Mutating a minibinder against a cubilin CUB domain

The target was a CUB domain from the cubilin homolog of Drosophila melanogaster.

Target sequence: CGGHIHASSGELTSPEYPANYSAGLDCDWHLTGTIDHLLEIQVENFELEQSPNCSADYLEVRNGGGTDSPLIGRFCGRDIPARIPGFSHEMRLILHTDSAINGRGFRLRWRIF

Starting binder sequence: SADYILRQLIAQFEERTDTASDRELLEFAEITEANFKAMGMEEQAAQFRKASKKFIKRSRARKARQ

A model of the two together, with the target as the first chain:
Amino acid sequence: CGGHIHASSGELTSPEYPANYSAGLDCDWHLTGTIDHLLEIQVENFELEQSPNCSADYLEVRNGGGTDSPLIGRFCGRDIPARIPGFSHEMRLILHTDSAINGRGFRLRWRIF
Amino acid sequence: SADYILRQLIAQFEERTDTASDRELLEFAEITEANFKAMGMEEQAAQFRKASKKFIKRSRARKARQ
Repeated sequence: CGGHIHASSGELTSPEYPANYSAGLDCDWHLTGTIDHLLEIQVENFELEQSPNCSADYLEVRNGGGTDSPLIGRFCGRDIPARIPGFSHEMRLILHTDSAINGRGFRLRWRIF
Repeated sequence: SADYILRQLIAQFEERTDTASDRELLEFAEITEANFKAMGMEEQAAQFRKASKKFIKRSRARKARQ
């Protein structure tokens, strides 16, 4: 799971979606859209195991293509904004799961604007 | 540039004022302002906050008339 995706729009799901995801995942997606345009994530479905400070299962969204790019947010449970704007033509998404209790995961779309 | 990003996000916010719910507008405004601040773009964060508040107020006034 993970990889570098070059596209101005697309869809991204947790592994096995709509079935529950597995524990022990480390998926790393690098999205690269069109230069001179910004990316936006549209969240259609999101259910990860809830934990304090999202310390167990989480989806991290970063503004830029590097793993150390500025953090937009770290999300778990069902609490995530419906739309997440980026400040670059690239975004980085990291799914980490280590909880024995798993949720359905997520379905996201992205587009440029 | 920071000013380019600001202009694009203000434009996106304005486009959504007629179709998005108040909750969605507030969520978008909050995460956008926080992102400006996290990137050290404090002036742009303040300008975005000012613009977004104006558009939300305008959107609510229009909806109240309908």

All structures and binding effects described here were computed, and none was measured.

The first variant carried F36->L in the binder's second helix, where the phenylalanine rested against target F87. Predicted affinity was far lower than for the starting design, which remained the incumbent, or best design so far. The variant could not be placed reliably on the target. Leucine is hydrophobic too, so F87 may need the larger, flatter surface of a ring beside it.

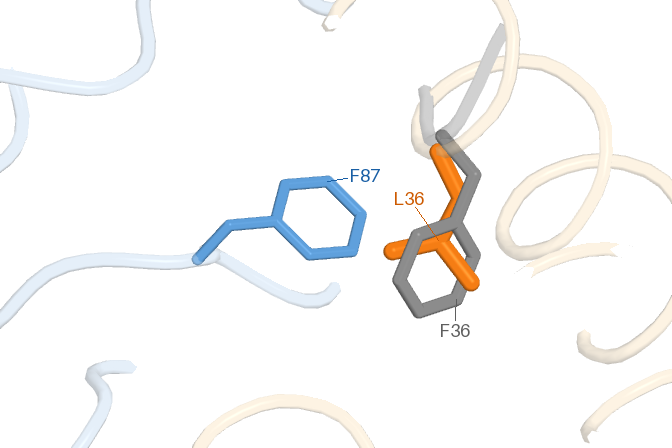
Binder mutation F36->L beside target F87, with the old side chain in gray, the new one in orange and the target in blue. These views use one predicted model apiece and draw its polar contacts as dashes; the discussion ignores those that don't recur across predictions.

In the first helix, I5->Y replaced an isoleucine that also touched target F87. This mutation was predicted to be strongly deleterious. No dependable bound structure emerged, but a long side chain with a polar tip plausibly fitted badly in a space suited to compact isoleucine.

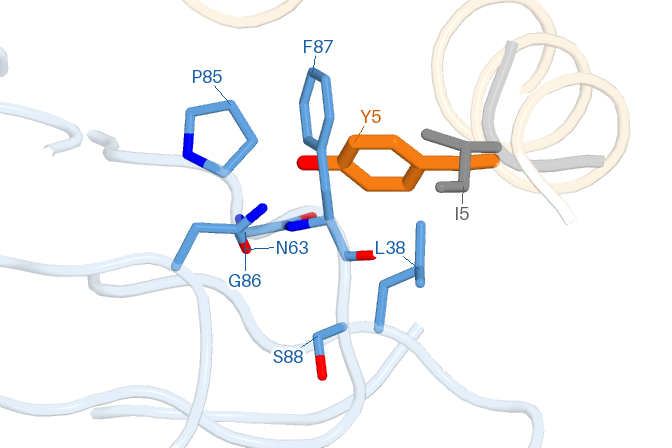
I5->Y laid onto the incumbent's pose, among target residues including L38, P85 and F87.

I5->E exchanged the same contact with target F87 for an acidic side chain. Predicted affinity fell sharply, and the binding geometry was uncertain. A likely cause was the cost of stripping water from a carboxylate to set it against a nonpolar surface.

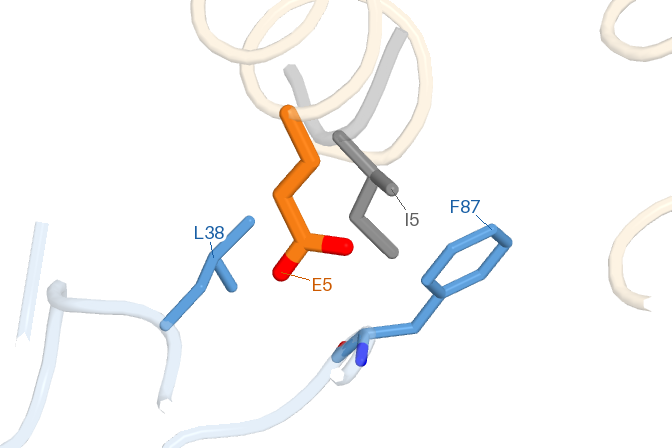
I5->E superimposed on the incumbent's pose, with target L38 and F87.

Next came F28->D in the second helix, at a ring that lay against target P85. The change was predicted to be highly deleterious, with no trustworthy pose. Aromatic faces pair well with proline rings, and short, charged aspartate probably offered no substitute.

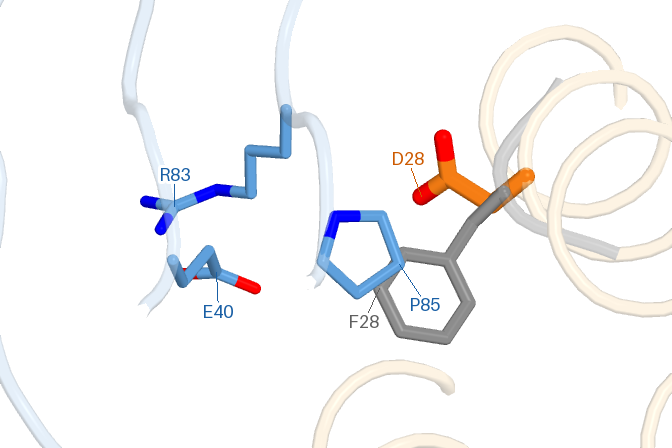
F28->D laid onto the incumbent's pose, near target E40, R83 and P85.

F36->S put a small polar residue in place of the binder phenylalanine next to target F87. The variant had much lower predicted affinity, and its contacts could not be assigned. Together with the leucine result, this suggested that the ring mattered, whether for covering F87 or for supporting the binder's own fold.

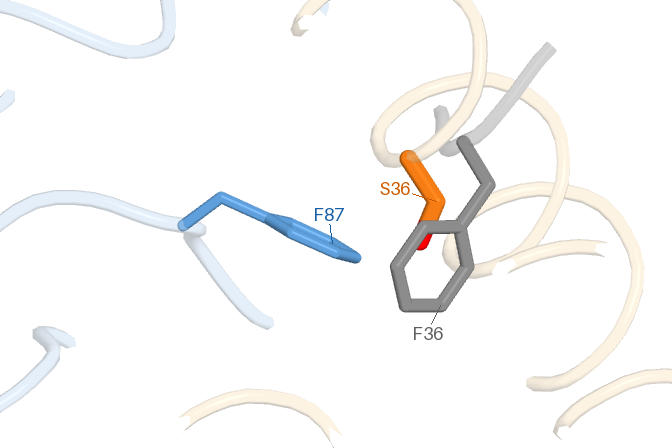
F36->S next to target F87.

Q12->E altered a first-helix glutamine that hydrogen-bonded to target R111 and leaned on target F113. It was predicted to be neutral and was not kept. The glutamate formed a salt bridge with R111 and still touched F113, but binder L9 lost contact with target P85, as did binder I31 with target I72. Those losses may have offset the new charge pair.

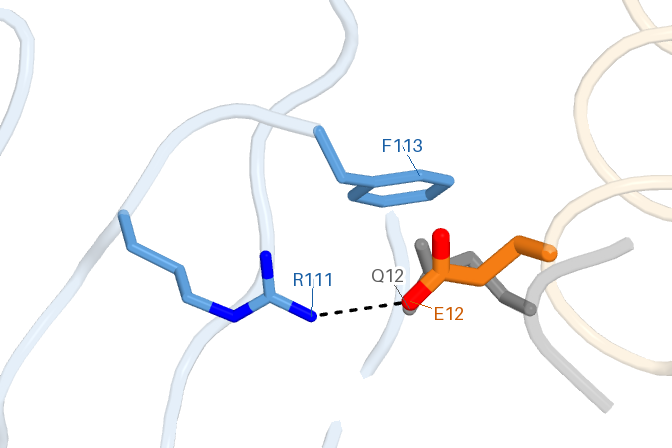
Q12->E with target R111 and F113.

With F28->P, the binder ring covering target P85 became a proline. Predicted affinity was far lower, and no clear binding mode appeared. Proline lacks the backbone hydrogen that a helix uses for bonding, so it may have distorted the second helix as well as removing the aromatic contact.

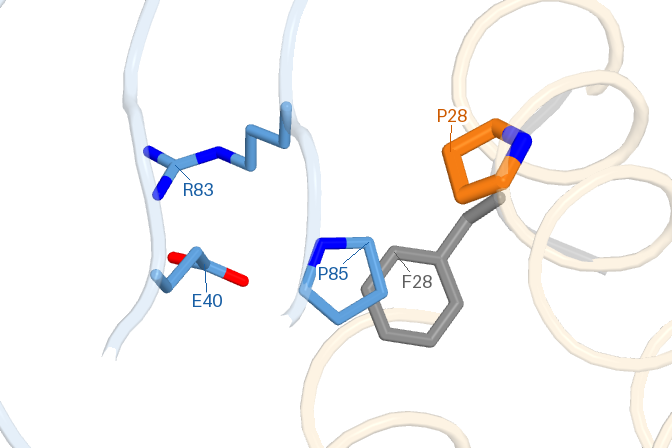
F28->P superimposed on the incumbent's pose, with target E40, R83 and P85.

F28->Y added a hydroxyl to that same ring over target P85. The mutation was predicted to be beneficial, and this variant became the incumbent. Tyrosine stayed on P85, touched target R83 and made a hydrogen bond to target E40. Unlike aspartate or proline, it apparently preserved the useful aromatic face while bringing a donor within reach of a carboxylate.

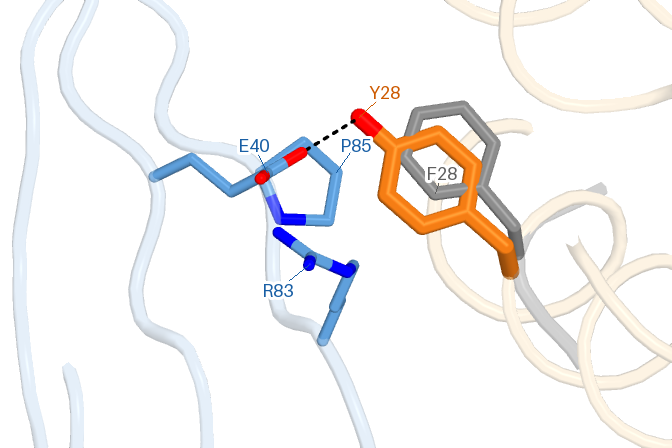
F28->Y with target E40, R83 and P85.

On the Y28 background, E24->Q and E27->L were made together in the second helix. Binder E24 only grazed target A82, while E27 sat against target P81. The pair was predicted to be strongly deleterious and gave no reliable complex. Removing two negative charges could have weakened attraction to the region around target R83, though neither mutation was tested alone.

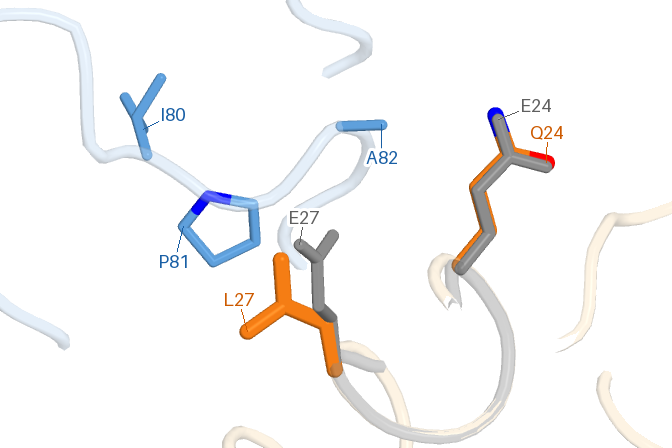
E24->Q and E27->L laid onto the incumbent's pose, beside target I80, P81 and A82.

Another variant combined Y28->Q with N35->W. Binder Y28 bonded to target E40 and contacted R83 and P85, and binder N35, farther along the second helix, touched target F87. Predicted affinity dropped far below the incumbent's, leaving the pose in doubt. Loss of the ring at position 28 would fit the earlier results, but the bulky tryptophan may also have contributed.

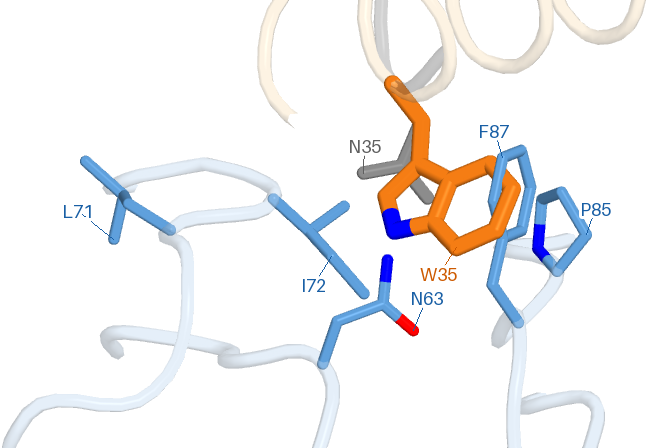
The N35->W mutation of this pair on the incumbent's pose, with target N63, L71, I72, P85 and F87.

Q8->I changed a first-helix glutamine that just brushed target L38 and F113. Predicted affinity was lower, so the incumbent stood. Isoleucine made fuller contact with both residues, yet binder L9 came away from target P85 and binder Q12 lost its hydrogen bond to target R111. The rigid, branched side chain may have improved its own fit by shifting its neighbors.

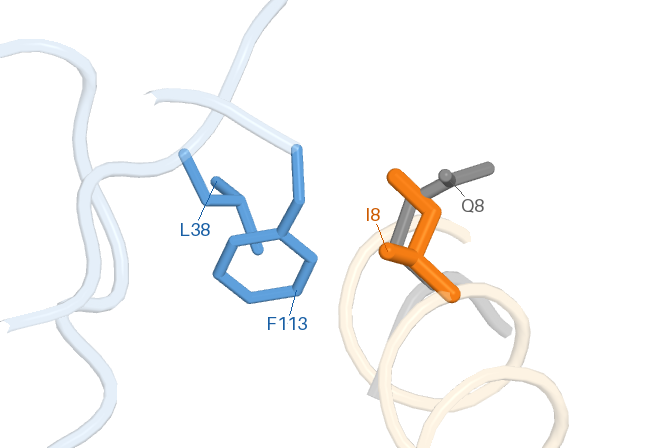
Q8->I with target L38 and F113.

Q8->K and Q12->R were then introduced together. In the incumbent, Q8 lightly touched target L38 and F113, while Q12 hydrogen-bonded to target E40 and R111 and rested on F113. The combination was predicted to be beneficial, and both mutations joined Y28 in the new incumbent.

Binder K8 lay along L38 and F113 and donated a hydrogen bond to the F113 backbone. Binder R12 kept the F113 contact and formed a salt bridge with E40, despite approaching the like charges of target R83 and R111. Long, flexible side chains may have suited this patch by supplying nonpolar stems and polar tips, but the gain could not be assigned to either mutation.

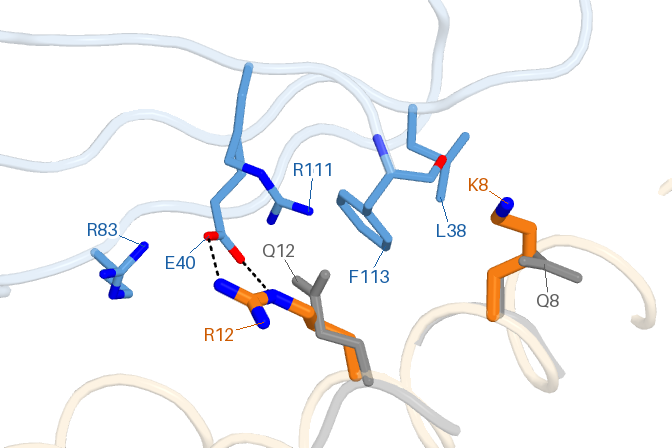
Q8->K and Q12->R with target L38, E40, R83, R111 and F113.

The following variant paired I5->L with F36->Y, changing two binder residues that both contacted target F87. It was predicted to be severely deleterious, and its placement on the target was unresolved. Both substitutions were chemically modest, which suggested a fit around F87 sensitive to branching or to an added hydroxyl. Either or both could have been responsible.

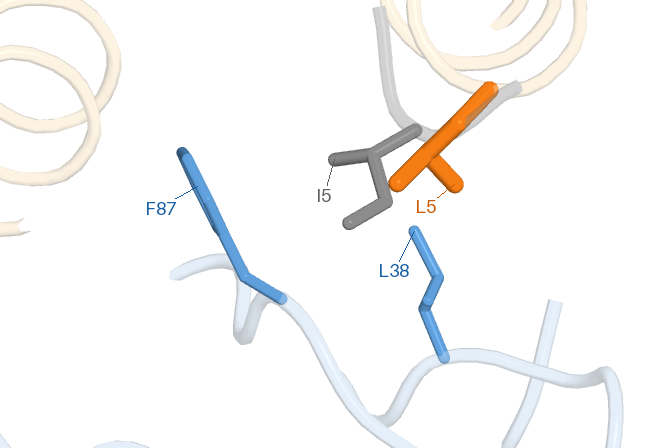
The I5->L mutation of this pair on the incumbent's pose, with target L38 and F87.

I5->W placed a tryptophan where the binder's isoleucine met target F87. The result was much lower predicted affinity, without a credible pose. Since tyrosine and glutamate had also fared poorly here, the site seemed to call for a side chain both compact and nonpolar.

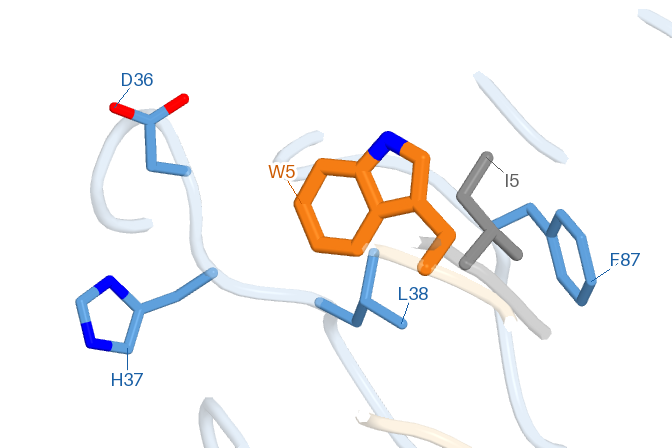
I5->W with target D36, H37, L38 and F87.

R16->Y replaced a first-helix arginine that lay against target R83, putting two positive charges close together. Its salt bridge to target E40, present in the starting design, was absent in the incumbent. The mutation was predicted to be strongly beneficial and was carried forward. Tyrosine kept the contact with R83, so the gain probably came from relieving repulsion while offering a ring, a favorable partner for arginine's flat, charged end.

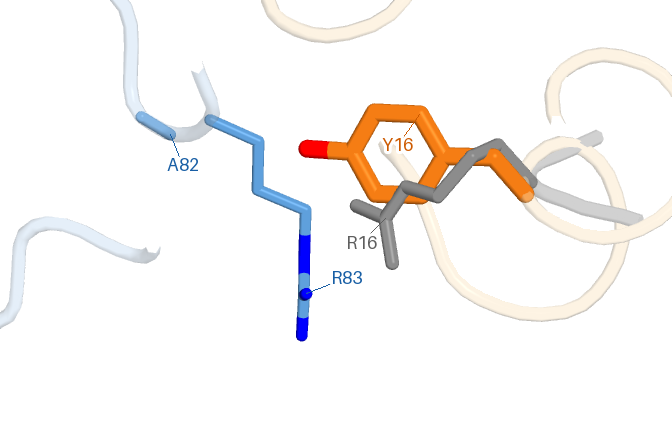
R16->Y with target A82 and R83.

N35->Y enlarged a binder asparagine that touched target I72 and F87 in the Y16 incumbent. The change was predicted to be neutral and was not retained. Tyrosine kept both contacts, reached target P70 and L71, and hydrogen-bonded to target N63. Elsewhere, binder I5 and L9 picked up target L38 and binder I31 met target P85, while L9 left P85 and binder M39 left F87. The contacts did not explain why this broader footprint brought no gain.

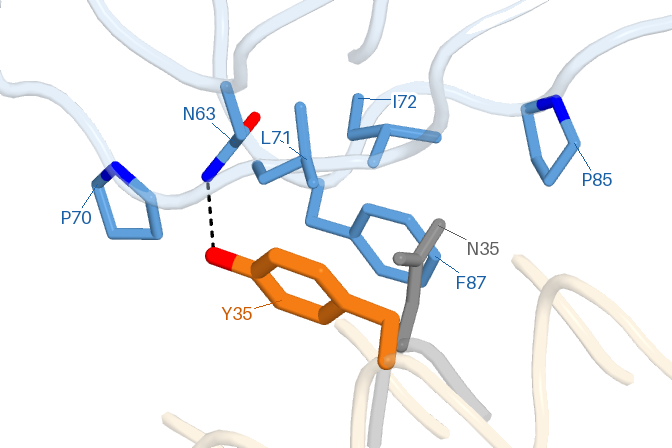
N35->Y with target N63, P70, L71, I72, P85 and F87.

The best design overall carried Q8->K, Q12->R, R16->Y and F28->Y. Its predicted affinity was far higher than that of the start, and its interface was modelled with confidence.

Final binder sequence: SADYILRKLIARFEEYTDTASDRELLEYAEITEANFKAMGMEEQAAQFRKASKKFIKRSRARKARQ

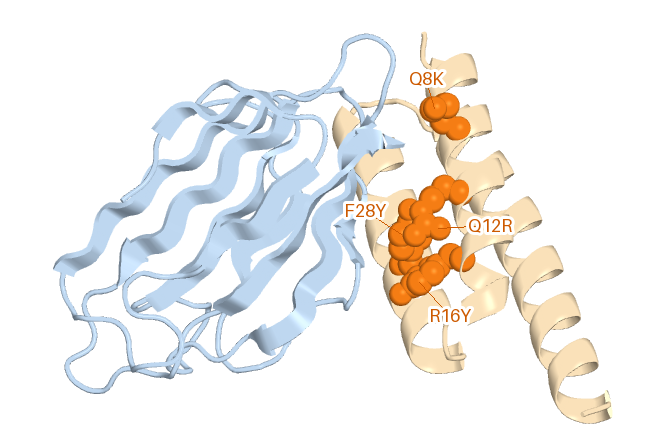
The whole final complex, with the target in pale blue, the binder in pale orange and the side chains changed from the start as orange spheres.

The predictions favored a close, largely nonpolar fit around target F87, supplied by binder I5, L9, T32, N35, F36 and M39. Compact isoleucine at position 5 and phenylalanine at position 36 looked especially worth keeping, since every variant that changed either had far lower predicted affinity. Position 35 accepted tyrosine without benefit. Binder I31 covered target I72 and I84, and binder Y4 bonded to the backbone of target D36, though neither was varied.

Around target E40, R83 and P85, the predictions favored uncharged aromatic residues: a tyrosine at binder position 28 to cover P85 and bond to E40, and another at position 16 against R83. They also favored lysine at 8 and arginine at 12 as a pair, reaching across target F113 to polar partners, and keeping the glutamate pair at 24 and 27 beside target P81 and A82.

The changes to avoid, by the same predictions, were bulk or negative charge at binder position 5, a smaller residue at 36, loss of the aromatic ring at 28 and isoleucine at 8. Positive charge near target R83 appeared acceptable at position 12, where E40 balanced it, but was disfavored at position 16 without such a partner.